Scientist: The target is a DUF4399 domain-containing protein: MLVRTAGLVFCAGLAVSACGRSEPAGPRVFFVQPADGATVKSPVRLEFGAEQFQIAAVPQGTLTESRPNLGHHHVGIDADCLPAGTAIPRAAPWVHFGDGKNVIDMQLPPGSHRLTLQIGDDLHRTIEGLCSTIAVNVTE

The starting nanobody, numbered sequentially, is: EVQLVESGGGLVQPGRSLTLSCAASGFASRKAPMGWYRQAPGKQRELVAAIYGSRTNYADSVKGRFTISRDNAKNSIYLQMNSLRPEDTALYYCAAEDREEDQLYWGQGTQVTVSS

In silico complex, binder last:
Amino acid sequence: MLVRTAGLVFCAGLAVSACGRSEPAGPRVFFVQPADGATVKSPVRLEFGAEQFQIAAVPQGTLTESRPNLGHHHVGIDADCLPAGTAIPRAAPWVHFGDGKNVIDMQLPPGSHRLTLQIGDDLHRTIEGLCSTIAVNVTE
Amino acid sequence: EVQLVESGGGLVQPGRSLTLSCAASGFASRKAPMGWYRQAPGKQRELVAAIYGSRTNYADSVKGRFTISRDNAKNSIYLQMNSLRPEDTALYYCAAEDREEDQLYWGQGTQVTVSS
């Protein structure tokens, strides 16, 4: 039975979402909290999520190459996403979560901040598409 | 308790120079990466300069005009700002990293106003 009725109510087994249907084409990272645009107090609870990508602690010892499809979170405070293949600086504005954690209570001064979640591989190099930025307003 | 105290801000005419200072206390390491950020009214906060080990990093907008330096004996960093422009007007923040706690610490900021 074909149900291609062009009603505004769209759309039975398909996406309601001609209005919002999009499928991510691959791996992504995002802030579970806070929401983009949120007003929060310091310390700010940051929780990181990943889809179709594995988060793992950086191996002990000296590495000459990265494990495929594995990486860890980095947060840039008031920083933008870095180009793919970029070595993430081991300095401000970047905080490296090489132990593989996905949650932290982060101290931030009052005011507006951009927070960028950036995946880096075992050599701390960025991976195409694995970055997300939100804005928060931090109150006293 | 980590504390960062900025000083040296003020009102200056375009083309003049100013030096900012940031004194740090309460860090386990005197080699903590440190840097300067700024935020103009209605603008996003941006990195100006960072110092970590023997390396420095500068925003493109200030290269050749600003110099970051460190005095380990005083646990302080400095920002020498030459050839100041009105667009350098901002609240300037010192920041320092505590890698044991995965935190960045921030000062309260010092205002720099460049006005003709």

All structures and changes in binding here are predictions, not measurements.

The binder's R99, in CDR3, rests against target R90 and hydrogen-bonds to its backbone. Does R99->N improve affinity?

Colleague: No, predicted affinity drops. The variant has no reliable pose, so the cause is unclear.

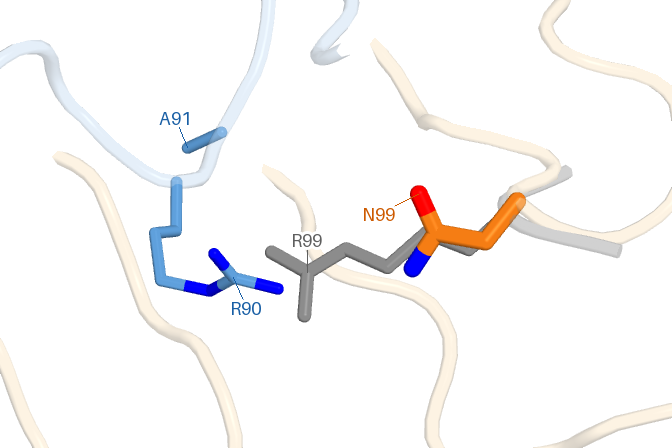
R99->N beside target R90 and A91, with the old side chain gray, the new one orange and target residues blue. Only one of the repeated predictions is pictured each time, with dashes for its possible hydrogen bonds; the description keeps to bonds found in a majority of the models.

Scientist: L104, in CDR3, sits against target I77, A92 and P93. Does the binder attach better after L104->K?

Colleague: No, it is predicted to attach far less well. No dependable pose emerges, but lysine's charge probably suits this nonpolar patch poorly.

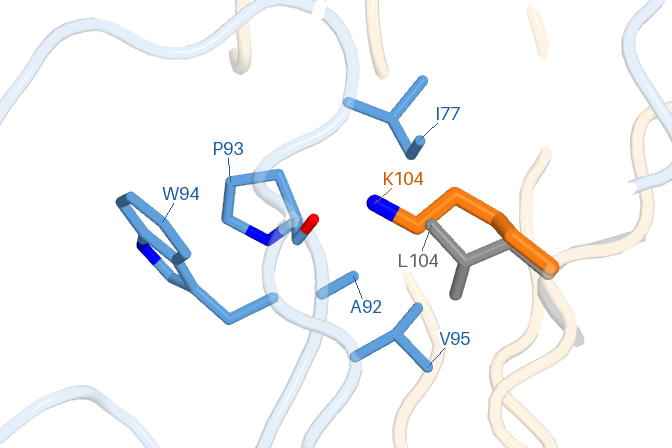
L104->K overlaid on the earlier pose, near target I77, A92 and P93.

Scientist: A32, in CDR1, has no steady contact. D102, in CDR3, touches target F97 and I104, forms a salt bridge with K101 and lies near the like-charged D99. How does A32->P + D102->P affect recognition?

Colleague: Predicted recognition suffers badly, and the pose is uncertain. Proline restricts the backbone and could distort either loop, but neither swap can be singled out.

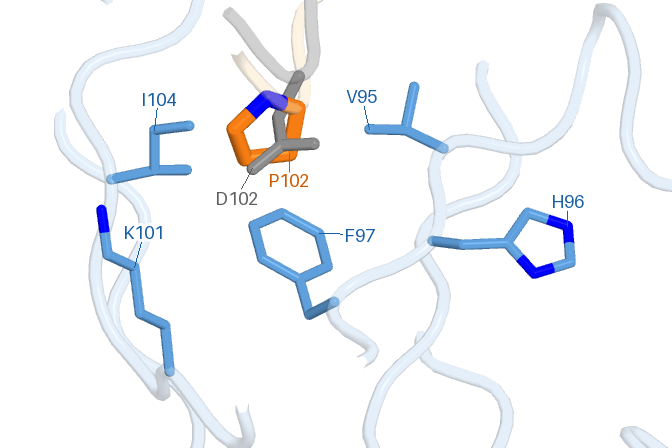
D102->P near target F97, K101 and I104.

Scientist: Evaluate D102->Q alone, replacing that same salt-bridging aspartate: better binder, worse or equivalent?

Colleague: A better binder, as modelled, and now the running best. Q102 lies against target F97 and K101, hydrogen-bonding to K101 and the H96 backbone. The neutral amide probably avoids repulsion from target D99 while supplying a hydrogen-bond donor that aspartate lacks.

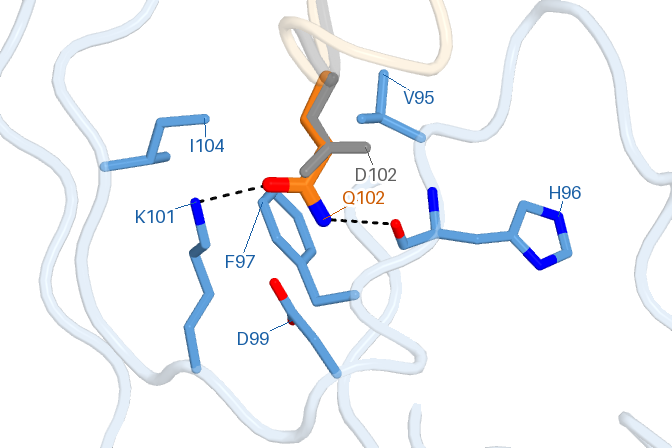
D102->Q among target H96, F97, D99 and K101.

Scientist: N57, in CDR2, makes no lasting contact. How would binding shift with N57->S?

Colleague: It is expected to stay about level, so N57 remains. Serine makes no lasting contact either, and binder Y52 loses touch with target A91 at little apparent cost.

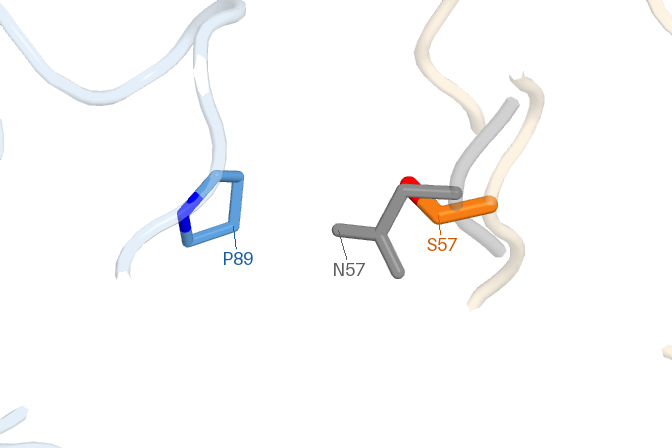
N57->S near target P89.

Scientist: Binder Q102 has those hydrogen bonds to target H96 and K101. Does Q102->I help or hurt?

Colleague: It hurts predicted binding. Isoleucine touches target F97 and I104. Elsewhere, binder W106 gains a hydrogen bond to the target's Q107 backbone, and binder L104 leaves target A92. The new contacts apparently cannot replace glutamine's hydrogen bonds.

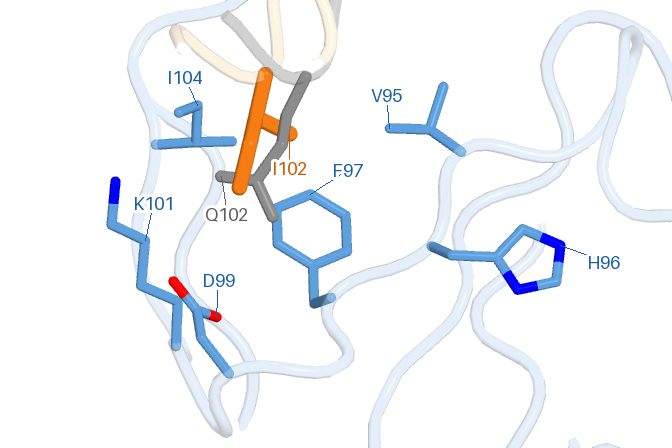
Q102->I among target H96, F97, K101 and I104.

Scientist: In CDR3, E97 only grazes target R90, A91 and W94 through H96, while Q103 hydrogen-bonds to the backbone of target D105 and Q107. Does E97->D + Q103->K improve affinity?

Colleague: No, computed affinity drops sharply, with no trustworthy pose. Losing the Q103 amide may matter, but the two swaps cannot be separated.

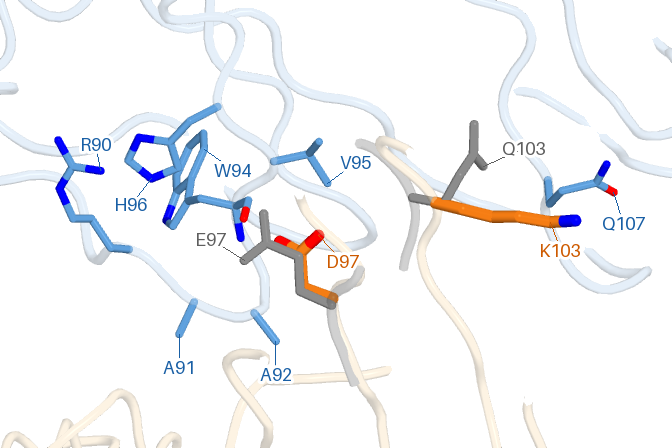
E97->D + Q103->K overlaid on the earlier pose, near target A91, V95 and Q107.

Scientist: Take that loosely touching E97 alone. Does the binder attach better after E97->I?

Colleague: Yes, it is predicted to attach better, and I97 joins Q102 in the running best. Isoleucine settles against target A91 and A92, although binder L104 loses its A92 contact. A hydrophobic side chain probably suits these alanines better than a carboxylate does.

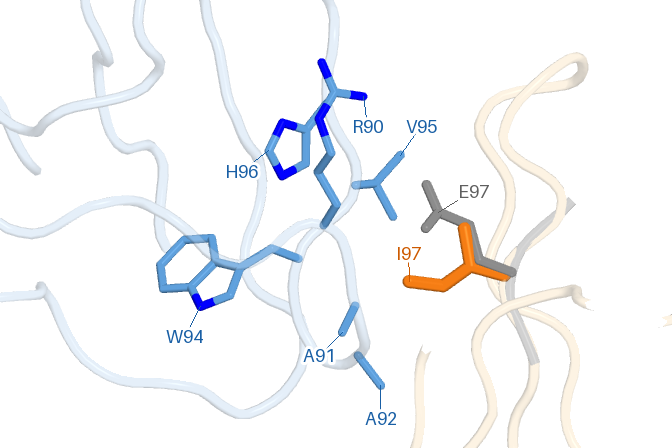
E97->I near target A91, A92 and V95.

Scientist: With binder I97 against those alanines, what does I97->F do to recognition?

Colleague: Modelled recognition suffers greatly. Phenylalanine touches target V95 instead, while target A92 regains binder L104 and loses binder L47. The ring may be too bulky to fit beside the alanines.

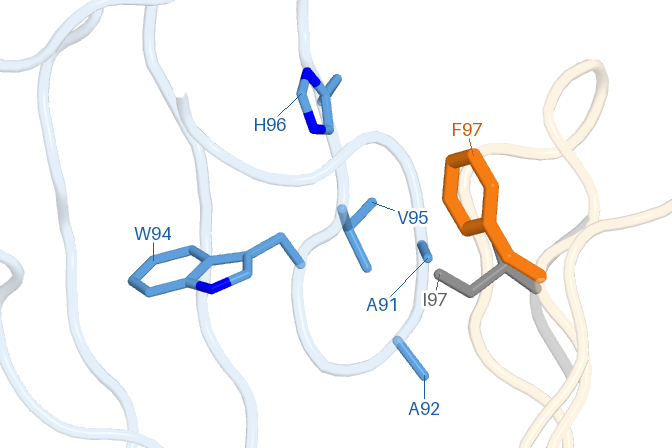
I97->F near target A91, A92 and V95.

Scientist: Binder R99 hydrogen-bonds to the backbone of target R90, with their positive charges close together. Is the R99->Q variant better, worse or equivalent?

Colleague: Equivalent in the prediction, so R99 stays. Glutamine bonds to the target's H96 backbone instead, plausibly an even trade that the shorter asparagine cannot make.

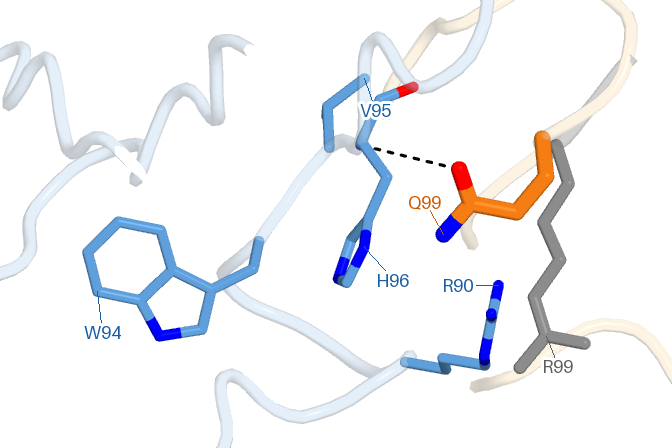
R99->Q near target R90 and H96.

Scientist: Binder Q103 bonds to the target backbone at D105 and Q107. How would binding shift with Q103->N?

Colleague: It is predicted to weaken greatly. Yet asparagine keeps those bonds and adds contact with target M106. Binder W106 gains contact with target I77, while binder Q102 stops resting against target K101. These contacts don't explain so large a loss, though the shorter side chain might strain the loop.

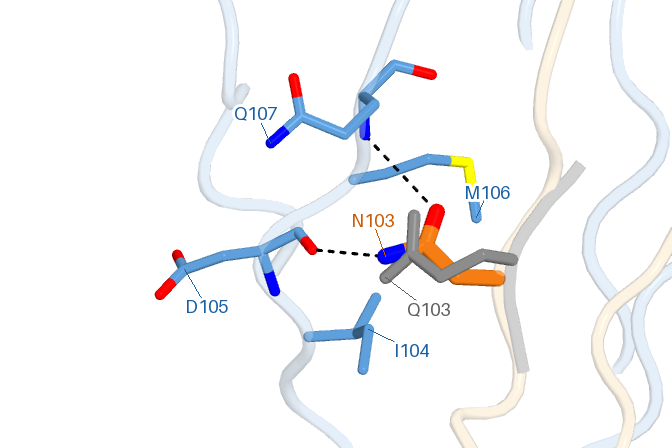
Q103->N beside target D105, M106 and Q107.

Scientist: Y52, in CDR2, touches target A91, and binder I97 touches target A91 and A92. Does Y52->N + I97->L help or hurt?

Colleague: It helps predicted binding, and both swaps enter the running best. N52 hydrogen-bonds to the target's R90 backbone, while binder R99 loses its bond there. L97 spans target A91 and V95. The gain could come from the new bond, leucine's shape or both.

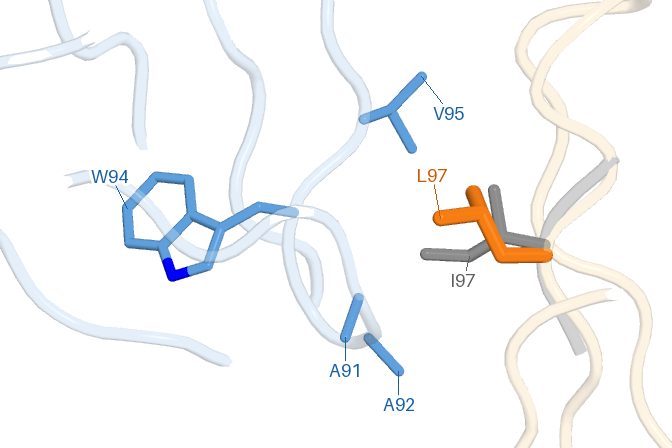
I97->L near target A91, A92 and V95.

Scientist: Binder R99 now only brushes target R90, and Q103 still holds the target's D105 and Q107 backbone. Does R99->D + Q103->Y improve affinity?

Colleague: No, predicted affinity drops. Aspartate finds no steady partner. Tyrosine lies against target M106 and Q107, keeping only the Q107 backbone bond. Binder E101 gains a salt bridge to target R90 and a backbone bond to H96, but binder Q102 loses its H96 bond and K101 packing, and binder P33 leaves target A91. This rearrangement may cost more than it returns, and either swap could be responsible.

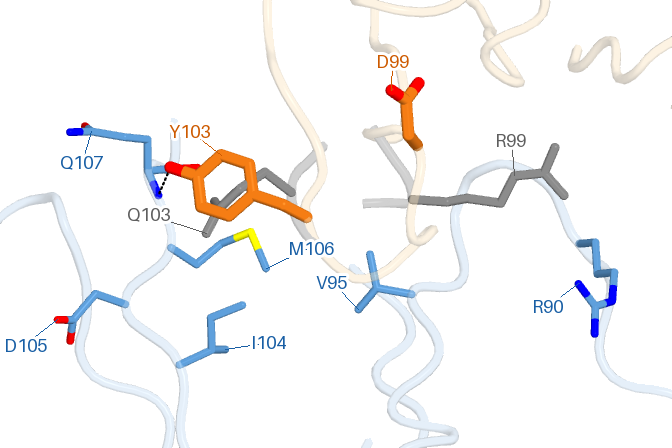
R99->D + Q103->Y near target R90, D105, M106 and Q107.

Scientist: Binder Q102 bonds to target H96 and K101, and its neighbour Q103 to target D105 and Q107. Does the binder attach better after Q102->P + Q103->N?

Colleague: No, it is expected to attach much less well. Proline only touches target F97, and asparagine only M106. Losing the hydrogen bonds at both positions is a likely cause, though Q103->N is already costly alone, so proline's share is unknown.

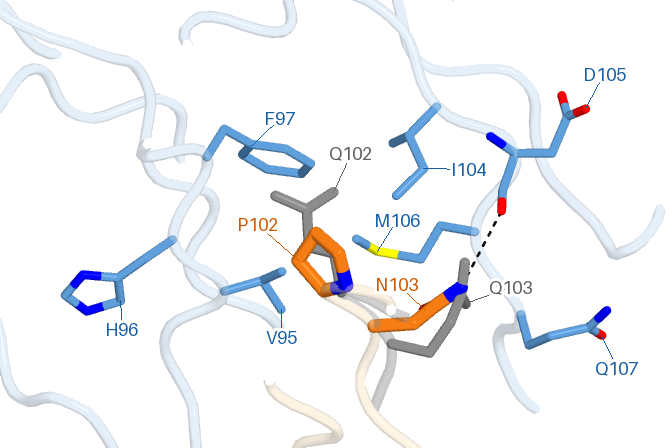
Q102->P + Q103->N near target H96, F97, M106 and Q107.

Scientist: A28, in CDR1, has no stable contact. What is the effect of A28->T on recognition?

Colleague: Predicted recognition looks essentially the same, and A28 stays. Threonine also sits clear of the target, which probably explains it.

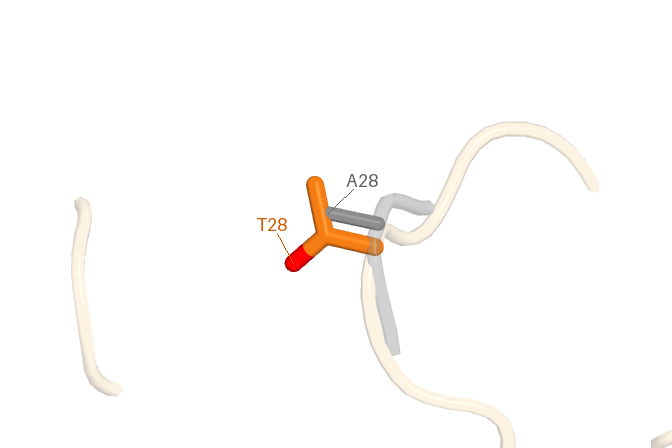
A28->T, with no target residue close enough to draw.

Scientist: Evaluate R99->Q in the current running best, where the arginine merely skims target R90: better, worse or equivalent?

Colleague: Equivalent again, as computed, so it isn't kept. Glutamine rests on target H96 and bonds to its backbone, and binder Q102 gains contact with target V95. These additions apparently bring little net benefit.

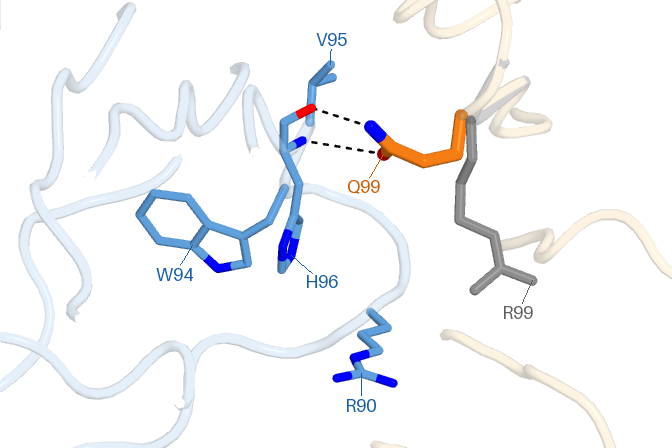
R99->Q beside target R90, V95 and H96.

Scientist: Alongside that lightly engaged R99, Y105 in CDR3 has no steady contact. How would binding shift with R99->W + Y105->H?

Colleague: Going by the prediction, it would hardly shift, and the running best stands. Tryptophan lies against target R90 and H96, histidine finds no steady partner, and binder Q103 gains contact with target M106. The extra packing may add little, or the swaps may offset each other.

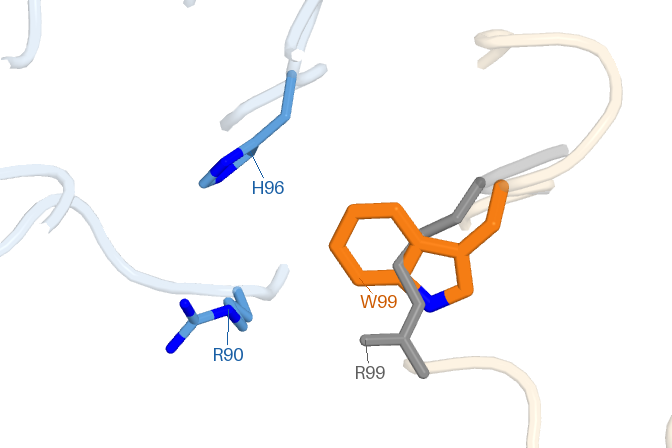
R99->W beside target R90 and H96.

Scientist: Which design is best overall?

Colleague: The one carrying Y52->N + E97->L + D102->Q. It is predicted to bind far better than the start, with a confidently modelled interface: EVQLVESGGGLVQPGRSLTLSCAASGFASRKAPMGWYRQAPGKQRELVAAINGSRTNYADSVKGRFTISRDNAKNSIYLQMNSLRPEDTALYYCAALDREEQQLYWGQGTQVTVSS

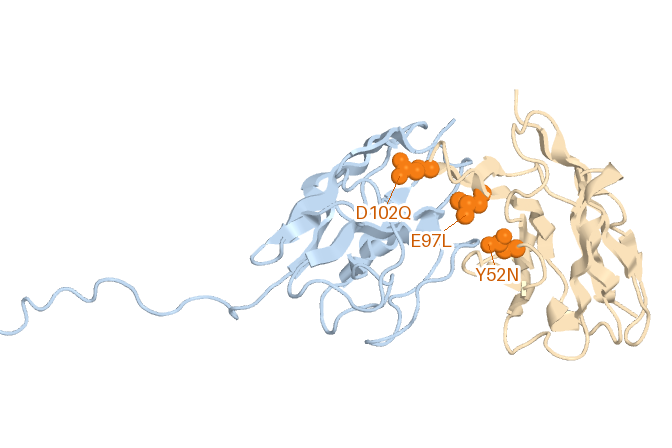
The final complex, with the target pale blue, the binder pale orange and side chains that differ from the start as orange spheres.

Scientist: What does this target want from a binder?

Colleague: The predictions favor CDR3 amides that hydrogen-bond to the backbone of the target's strands: Q102 to target H96, with a further bond to nearby K101, and Q103 to target D105 and Q107. They also favor medium-sized aliphatic side chains, with L104 against target I77 and leucine or isoleucine at binder position 97 against target A91. Binder N52 bonds to the target's R90 backbone, though its benefit is seen only together with L97.

Around these, binder P33 meets target A91, and framework Y37, Q44, R45, L47 and W106 cover target I77, D78, A92, P93, P109 and R114, though no swap tests them. Binder positions 28 and 57 tolerate the small swaps tried, and position 99 accepts glutamine without gain.

The predictions argue against lysine at binder position 104, phenylalanine at 97, isoleucine at 102, asparagine at 99 or 103, and the original acids at 97 and 102. Proline at 102 also looks risky, though it appears only in paired swaps.